The target was a DUF3764 domain-containing protein from Chloroflexota.

Target sequence: MSTIMVINNTVEDYDRWRAIFDSQKDARLEYGIVQKALYQNKAEPNKVIGIFEVEDMARVQAYMKHIEEAGIMDDAGLIDNQATPVNDVS

Starting nanobody, numbered sequentially along the chain: QVQLVESGGGLVQAGGSLRLSCAASGSVSSINSMGWYRQAPGKQRDFLAVITSKGKAYYADSVKGRFTISRDNAKNTAYLQMNSLKVEDTAVYYCAAFRPGRGGSSYWGQGTQVTVSS

A model of the two together, with the target as the first chain:
Amino acid sequence: MSTIMVINNTVEDYDRWRAIFDSQKDARLEYGIVQKALYQNKAEPNKVIGIFEVEDMARVQAYMKHIEEAGIMDDAGLIDNQATPVNDVS
Amino acid sequence: QVQLVESGGGLVQAGGSLRLSCAASGSVSSINSMGWYRQAPGKQRDFLAVITSKGKAYYADSVKGRFTISRDNAKNTAYLQMNSLKVEDTAVYYCAAFRPGRGGSSYWGQGTQVTVSS
Repeated sequence: MSTIMVINNTVEDYDRWRAIFDSQKDARLEYGIVQKALYQNKAEPNKVIGIFEVEDMARVQAYMKHIEEAGIMDDAGLIDNQATPVNDVS
Repeated sequence: QVQLVESGGGLVQAGGSLRLSCAASGSVSSINSMGWYRQAPGKQRDFLAVITSKGKAYYADSVKGRFTISRDNAKNTAYLQMNSLKVEDTAVYYCAAFRPGRGGSSYWGQGTQVTVSS
């Protein structure tokens, strides 16, 4: 059973963040994190919304700890990250 | 203001190599990272590589193992060594520089044409 997670990020610069985000696709897959969608706020280009299917939230927490300890969050210019698991109520 | 000037583009046969340079001038102390992108006709701009001020590099999967980004902080210059070039690498190559902080800015060069012939 997988979980859908909505990510709201504020970043210093979208292009810089996106480059490093894209470079981490294989790493995310190793932690059971699959990108389903990615949106950029029309009015605020440095605000990003991501939809991810995740294997479990403990593995997401491990991934976040890994990228923090590796300095990847700082390199990408991540200012704020809000992760919200959601139910499909459609 | 930061100005970026790319050089090193040109015509090369498939399997060949090129080294691109990007010299930054102006308010260069504000730059954290520098990157390389490319755009082929009719396509979206593609990320290739980015390097931090401490020399840590990140690459797009499509160029890993063939392209190497480096920088000389004393010269405020980034380099892209491109090996094993393919016809699909034909594009205009753009240098970017990024200023850190909330509301940070990106600066872009005018681009340099790389053409890979078979």

All structures were computed, and each effect on binding reflects how a prediction model rated the interface, not a measurement.

## Mutant 1: S106R

S106R, in CDR3, scored below the starting design. The serine had only grazed target D13 and D15, and with arginine the binder had no reliable placement. Two nearby aspartates might seem to suit a positive charge, but the long side chain may not have fitted.

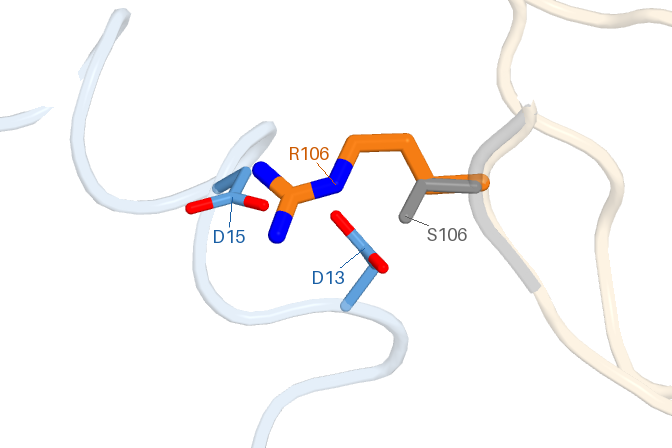
S106R overlaid on the earlier pose near target D13 and D15, with the old side chain gray, the new one orange and target residues blue. Each close-up shows one of several predicted models, with close polar atoms joined by dashes; the description keeps to bonds found in a majority of the models.

## Mutant 2: F98P

The CDR3 swap F98P made a poorer predicted binder than the start. The phenylalanine had rested against target D15 and R16, both helical residues, and the mutant could not be positioned with confidence. Proline probably cost both that broad packing surface and some backbone freedom.

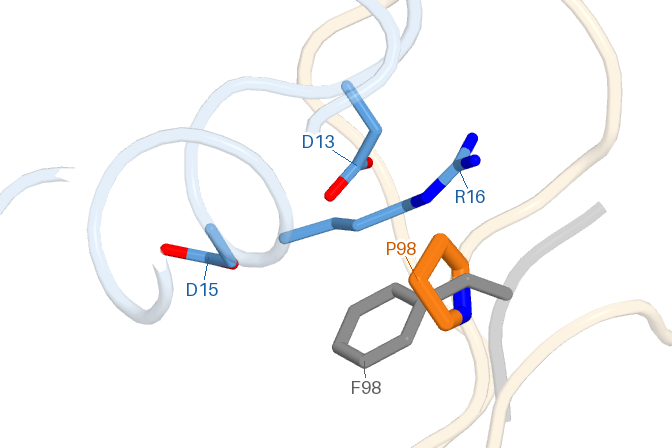
F98P overlaid on the earlier pose, with target D13, D15 and R16.

## Mutant 3: S33A and Y58H

S33A in CDR1 and Y58H in CDR2 together scored far below the start. S33 had just brushed target R16, whereas Y58 had packed against target I20 and D75 and hydrogen-bonded to D75. The pair left the binding mode uncertain. The tyrosine had more contacts to lose, but the two effects could not be separated.

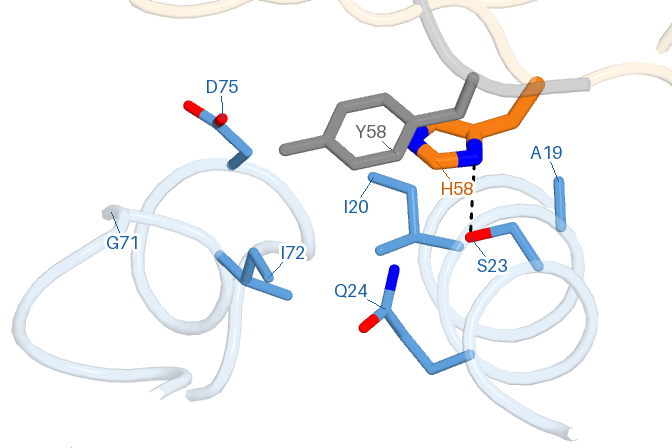
Y58H, with target residues including I20, I72 and D75.

## Mutant 4: G103A

With G103A in CDR3, the design was expected to be a weaker binder than the start. The glycine had made only slight contact with target E12, yet adding a methyl group left no dependable pose. The loop may have needed a backbone shape that glycine adopts more easily.

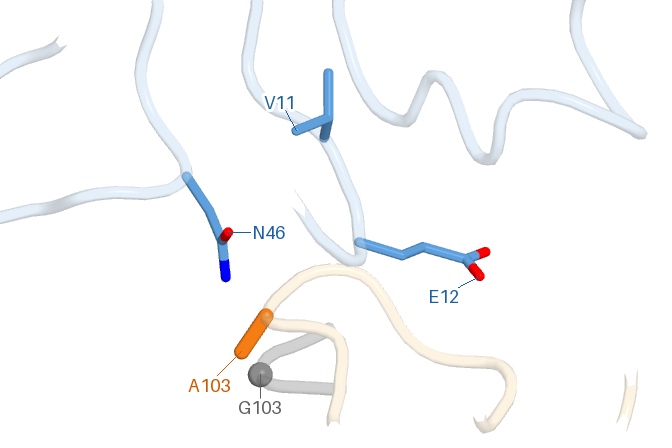
G103A overlaid on the earlier pose, with target V11, E12 and N46.

## Mutant 5: S33I

S33I, in CDR1, scored far above the start and became the best design so far. Where serine had hardly reached target R16, isoleucine packed against it. Arginine carries a stretch of hydrocarbon behind its charged tip, and the larger, nonpolar side chain probably filled the space beside it.

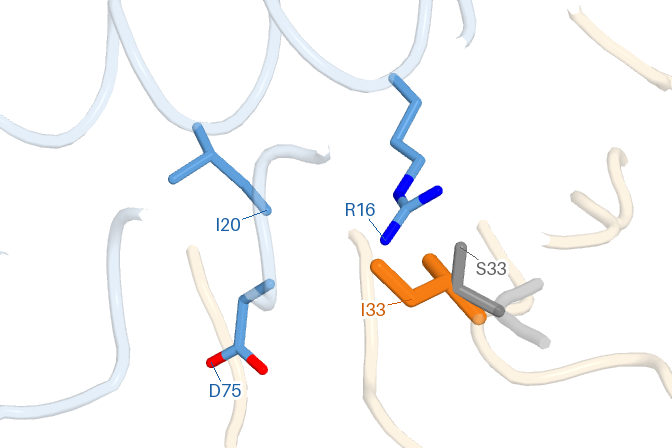
S33I, with target R16, I20 and D75.

## Mutant 6: K56R

The CDR2 swap K56R scored about level with the best design so far and was not kept. Like the lysine, arginine hydrogen-bonded to the backbone of target A70 and formed a salt bridge with target D75. Either long, positive side chain appeared to serve.

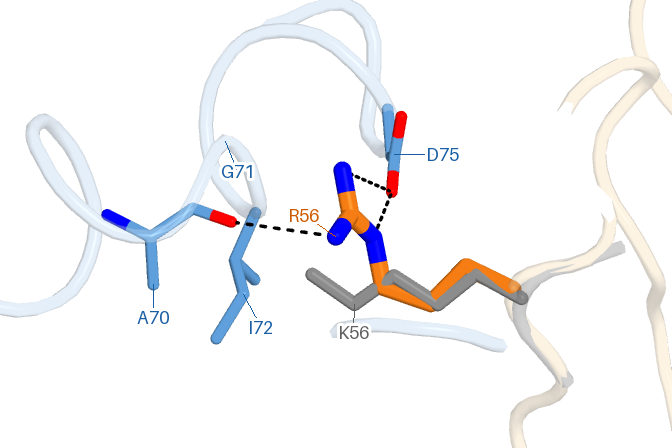
K56R, with target A70, G71, I72 and D75.

## Mutant 7: K56Y

K56Y, at the same position, was a far poorer predicted binder than the S33I design. The lysine's hydrogen bond to target A70 and salt bridge with target D75 gave way to a faint touch on D75. A rigid, neutral ring seemed a poor substitute for a flexible, positive chain beside this acidic patch.

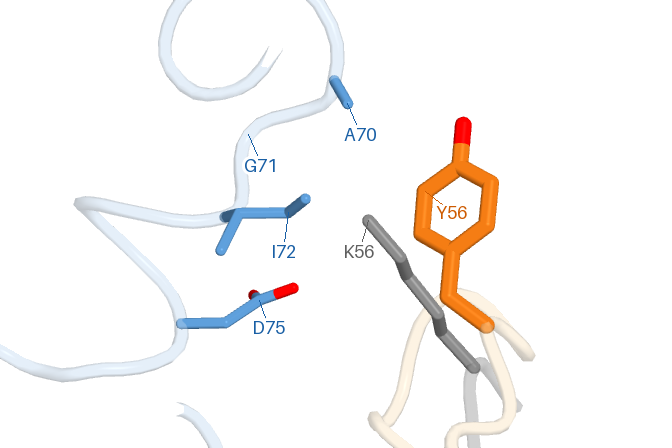
K56Y, with target A70, G71, I72 and D75.

## Mutant 8: T52L and S105G

Combining T52L in CDR2 with S105G in CDR3 gave a mutant inferior by the score to the best design so far. Leucine packed against target D75 as threonine had, and glycine skimmed target D13 as serine had. Binder G103 even gained a backbone hydrogen bond with target E12, so the contacts did not explain the decline.

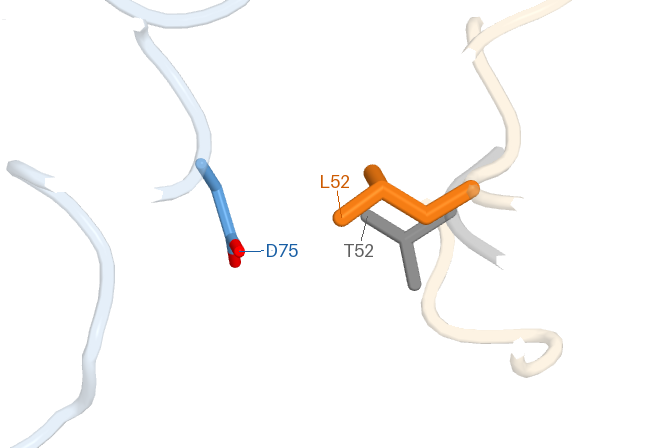
T52L, with target D75.

## Mutant 9: G104N

G104N, in CDR3, scored below the S33I design. The glycine had made a backbone-to-backbone hydrogen bond with target E12, in a loop, while the asparagine held no consistent contact. Asparagine has the same bonding groups in its backbone, so its side chain probably changed how CDR3 lay against the target.

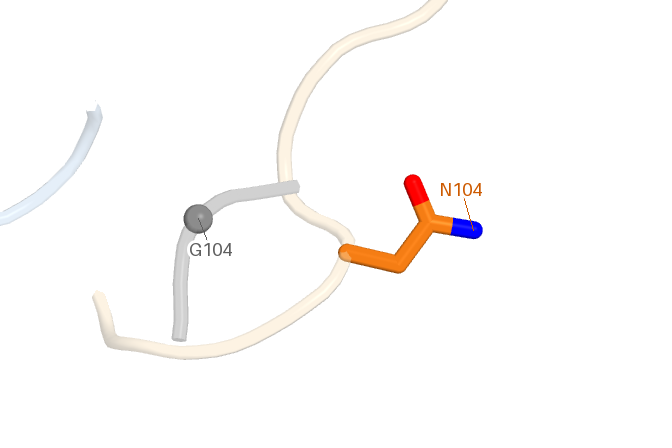
G104N, with the old binder overlaid on the new pose and no target residue near enough to draw.

## Mutant 10: Y58E

Y58E, in CDR2, left predicted binding essentially unchanged, and the S33I design stayed in place. The tyrosine had packed against target I20, S23, I72 and D75 and hydrogen-bonded to D75. Glutamate bonded to target Q24 instead, and the binder shifted.

In the framework, Y37 moved its hydrogen bond from the backbone of target D15 to that of A19, and F47 moved from target A19 to D22. Binder I33 lost its packing on target R16. The tie therefore seemed to reflect a different fit, with new contacts offsetting lost ones.

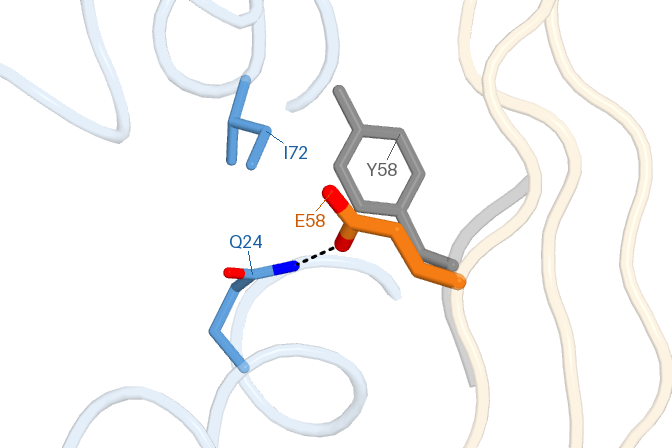
Y58E, with the old binder overlaid on the new pose, beside target Q24 and I72.

## Mutant 11: G101P

The CDR3 swap G101P was expected to be a much weaker binder than the best design so far. The backbone of G101 had hydrogen-bonded to target E12, and the mutant had no trustworthy pose. Proline restricts the backbone and lacks an amide hydrogen, either of which could have disrupted that contact.

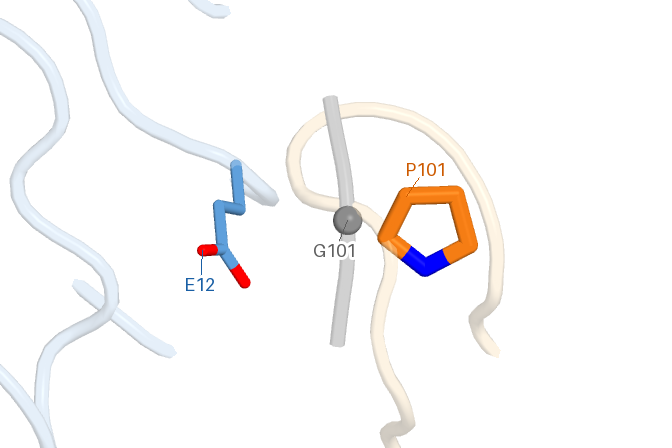
G101P overlaid on the earlier pose, with target E12.

## Mutant 12: N32F and T52E

N32F in CDR1, paired with T52E in CDR2, scored far below the S33I design. N32 had lightly touched target R16 and T52 had leaned on target D75, but the mutant's placement was unresolved. Glutamate may have been repelled by D75, or phenylalanine may have been too bulky; neither swap was tested alone.

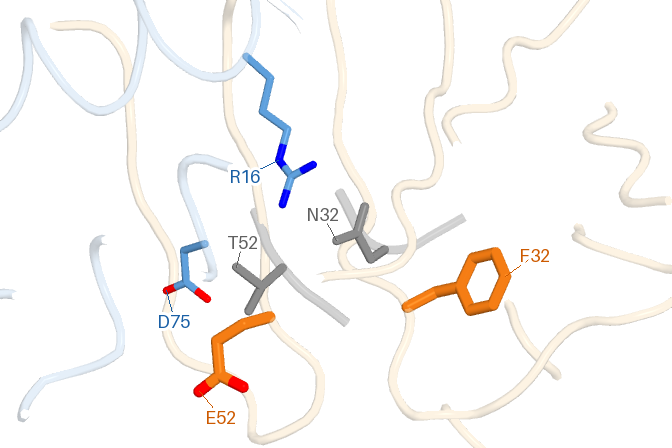
T52E and N32F, with target R16 and D75.

## Mutant 13: T52S and P100R

T52S in CDR2 and P100R in CDR3 made a better predicted binder than the S33I design, and both were carried forward. P100 had only brushed target E12 and R16. The arginine formed a salt bridge with helical target D74, although it also sat near the like charge of R16. Serine kept just a trace of the threonine's contact with target D75.

Binder K56 gave up its bonds to target A70 and D75 and packed against target I72, while Y58 lost contact with target S23. The new salt bridge plausibly helped, but credit could not be assigned to either swap. The bonds K56 had made were evidently dispensable in this setting.

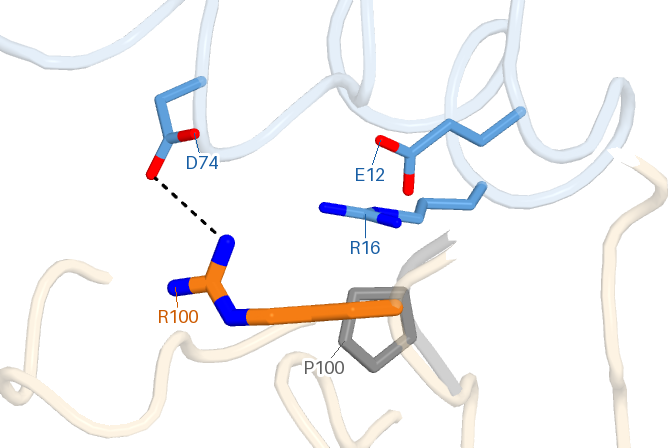
P100R, with target E12, R16 and D74.

## Mutant 14: Y58K and G104I

Y58K in CDR2 with G104I in CDR3 was far inferior by the score to the new best design so far. Y58 had packed against target I20, I72 and D75 and bonded to D75, while G104 had bonded to the backbone of target E12. No convincing pose emerged. Either swap could have been responsible, and G104 had already proved sensitive on its own.

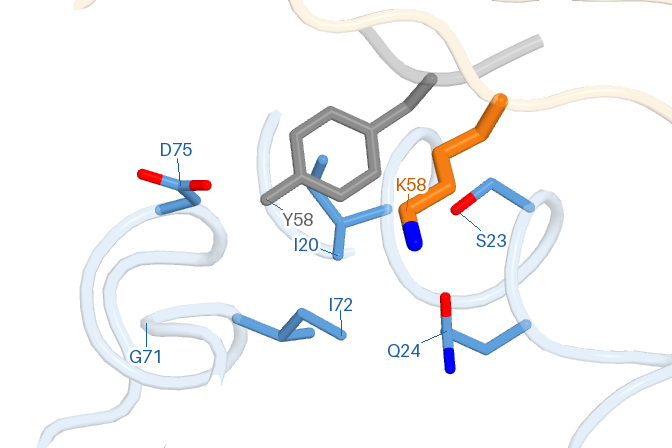
Y58K, with target residues including I20, I72 and D75.

## Mutant 15: R99P

R99P, in CDR3, scored below the best design so far. The arginine had scarcely met target R16, whereas proline packed against target D13 and made a backbone hydrogen bond to R16. Elsewhere, binder Y37 lost its bond to the backbone of target D15, and binder V50 and F98 lost their packing on target I20 and D13, respectively. Those losses apparently outweighed the local gain.

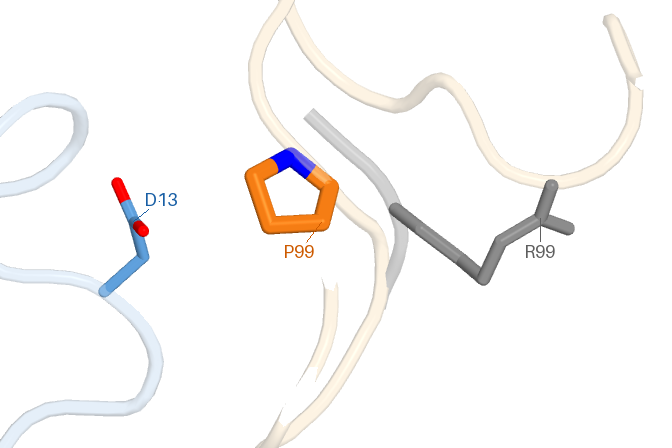
R99P, with target D13.

## Mutant 16: Y58N

With Y58N alone, the design was a much poorer predicted binder than the best design so far. The tyrosine had spanned target I20, I72 and D75, and with asparagine the pose became uncertain. This short side chain probably could neither replace the ring's packing nor support the alternative fit seen with glutamate.

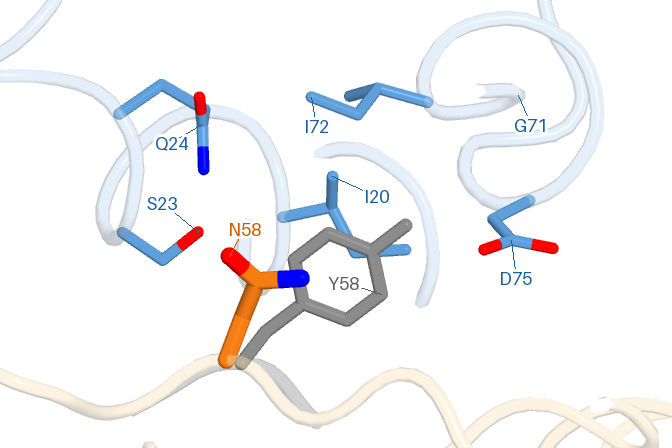
Y58N overlaid on the earlier pose, with target residues including I20, I72 and D75.

## Mutant 17: F98I and G103E

Two CDR3 swaps, F98I and G103E, together scored far below the best design so far. F98 had covered target D13, D15 and R16, but isoleucine packed only on D15. G103 had grazed target E12 and N46, and glutamate found no lasting partner.

The binder shifted, so that K56 regained its bonds to target A70 and D75, and the backbone of binder D61 bonded to target D26. Meanwhile I33 lost target D75, Y37 lost target D15 and F47 lost target A19. Lost packing and an acid placed near E12 were both plausible causes.

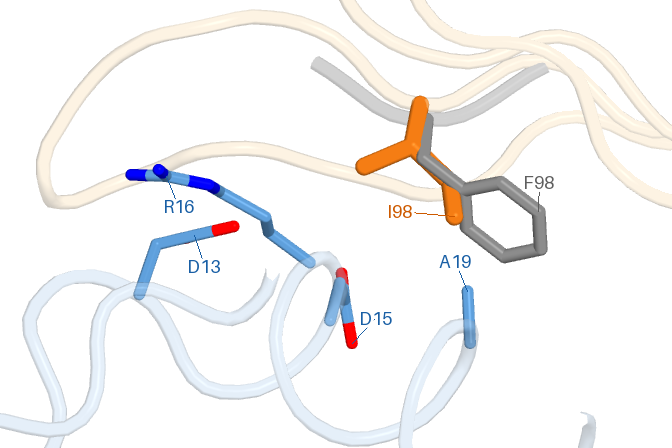
F98I, with the old binder overlaid on the new pose, beside target D13, D15, R16 and A19.

## Mutant 18: S106N

S106N, in CDR3, was superior by the score to the best design so far and was kept. Serine had been at the edge of contact with target D13, while asparagine packed against it and hydrogen-bonded to it. Binder G103 also gained a backbone-to-backbone bond with target E12. Given the earlier result with arginine, a modest increase in reach seemed to suit this position better than a long, charged chain.

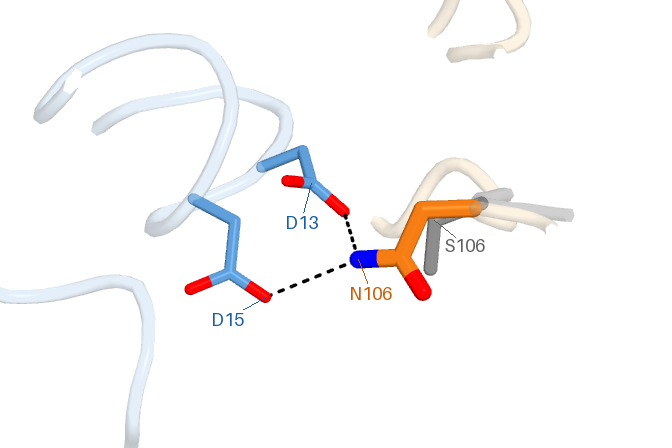
S106N, with target D13 and D15.

## What the predictions favored

The best design overall carried S33I, T52S, P100R and S106N. It scored far above the start, and its interface was predicted with confidence.

Final sequence: QVQLVESGGGLVQAGGSLRLSCAASGSVSSINIMGWYRQAPGKQRDFLAVISSKGKAYYADSVKGRFTISRDNAKNTAYLQMNSLKVEDTAVYYCAAFRRGRGGSNYWGQGTQVTVSS

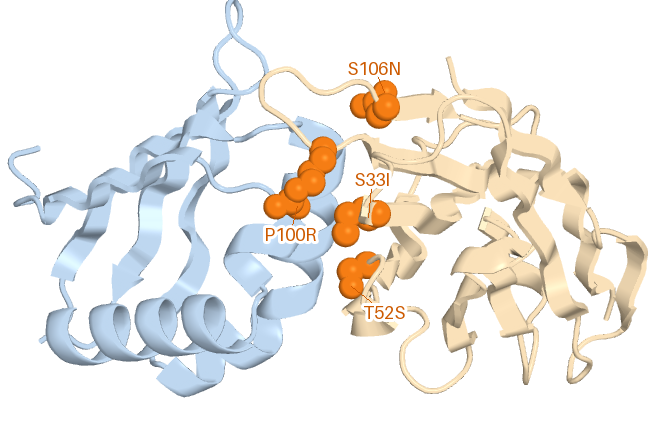
The final complex, with the target pale blue, the binder pale orange and the side chains that differ from the start as orange spheres.

On the target's helices, the predictions favored nonpolar and aromatic packing. Binder I33, the largest gain from a single swap, lay against target R16 and D75, and F98 covered target D13, D15 and R16. Y58 joined target I20 and I72 with a hydrogen bond to D75; only glutamate matched it, in a shifted pose. Binder F47, V50 and W108 added packing on target A19, I20, S23 and D15, but were never varied.

At the target's E12 and D13 loop, the predictions favored backbone contacts from glycines at binder positions 101, 103 and 104, with a compact hydrogen-bonding amide at 106. Positive charge was useful only in places. Lysine or arginine suited position 56, and arginine at 100 reached target D74, though it improved the score only as part of a pair with serine at 52.

The predictions argued against replacing those glycines, and against proline at 98, 99 or 101, tyrosine at 56, asparagine at 58 and arginine at 106. Larger residues at 52 also fared poorly, but were tested only alongside other swaps.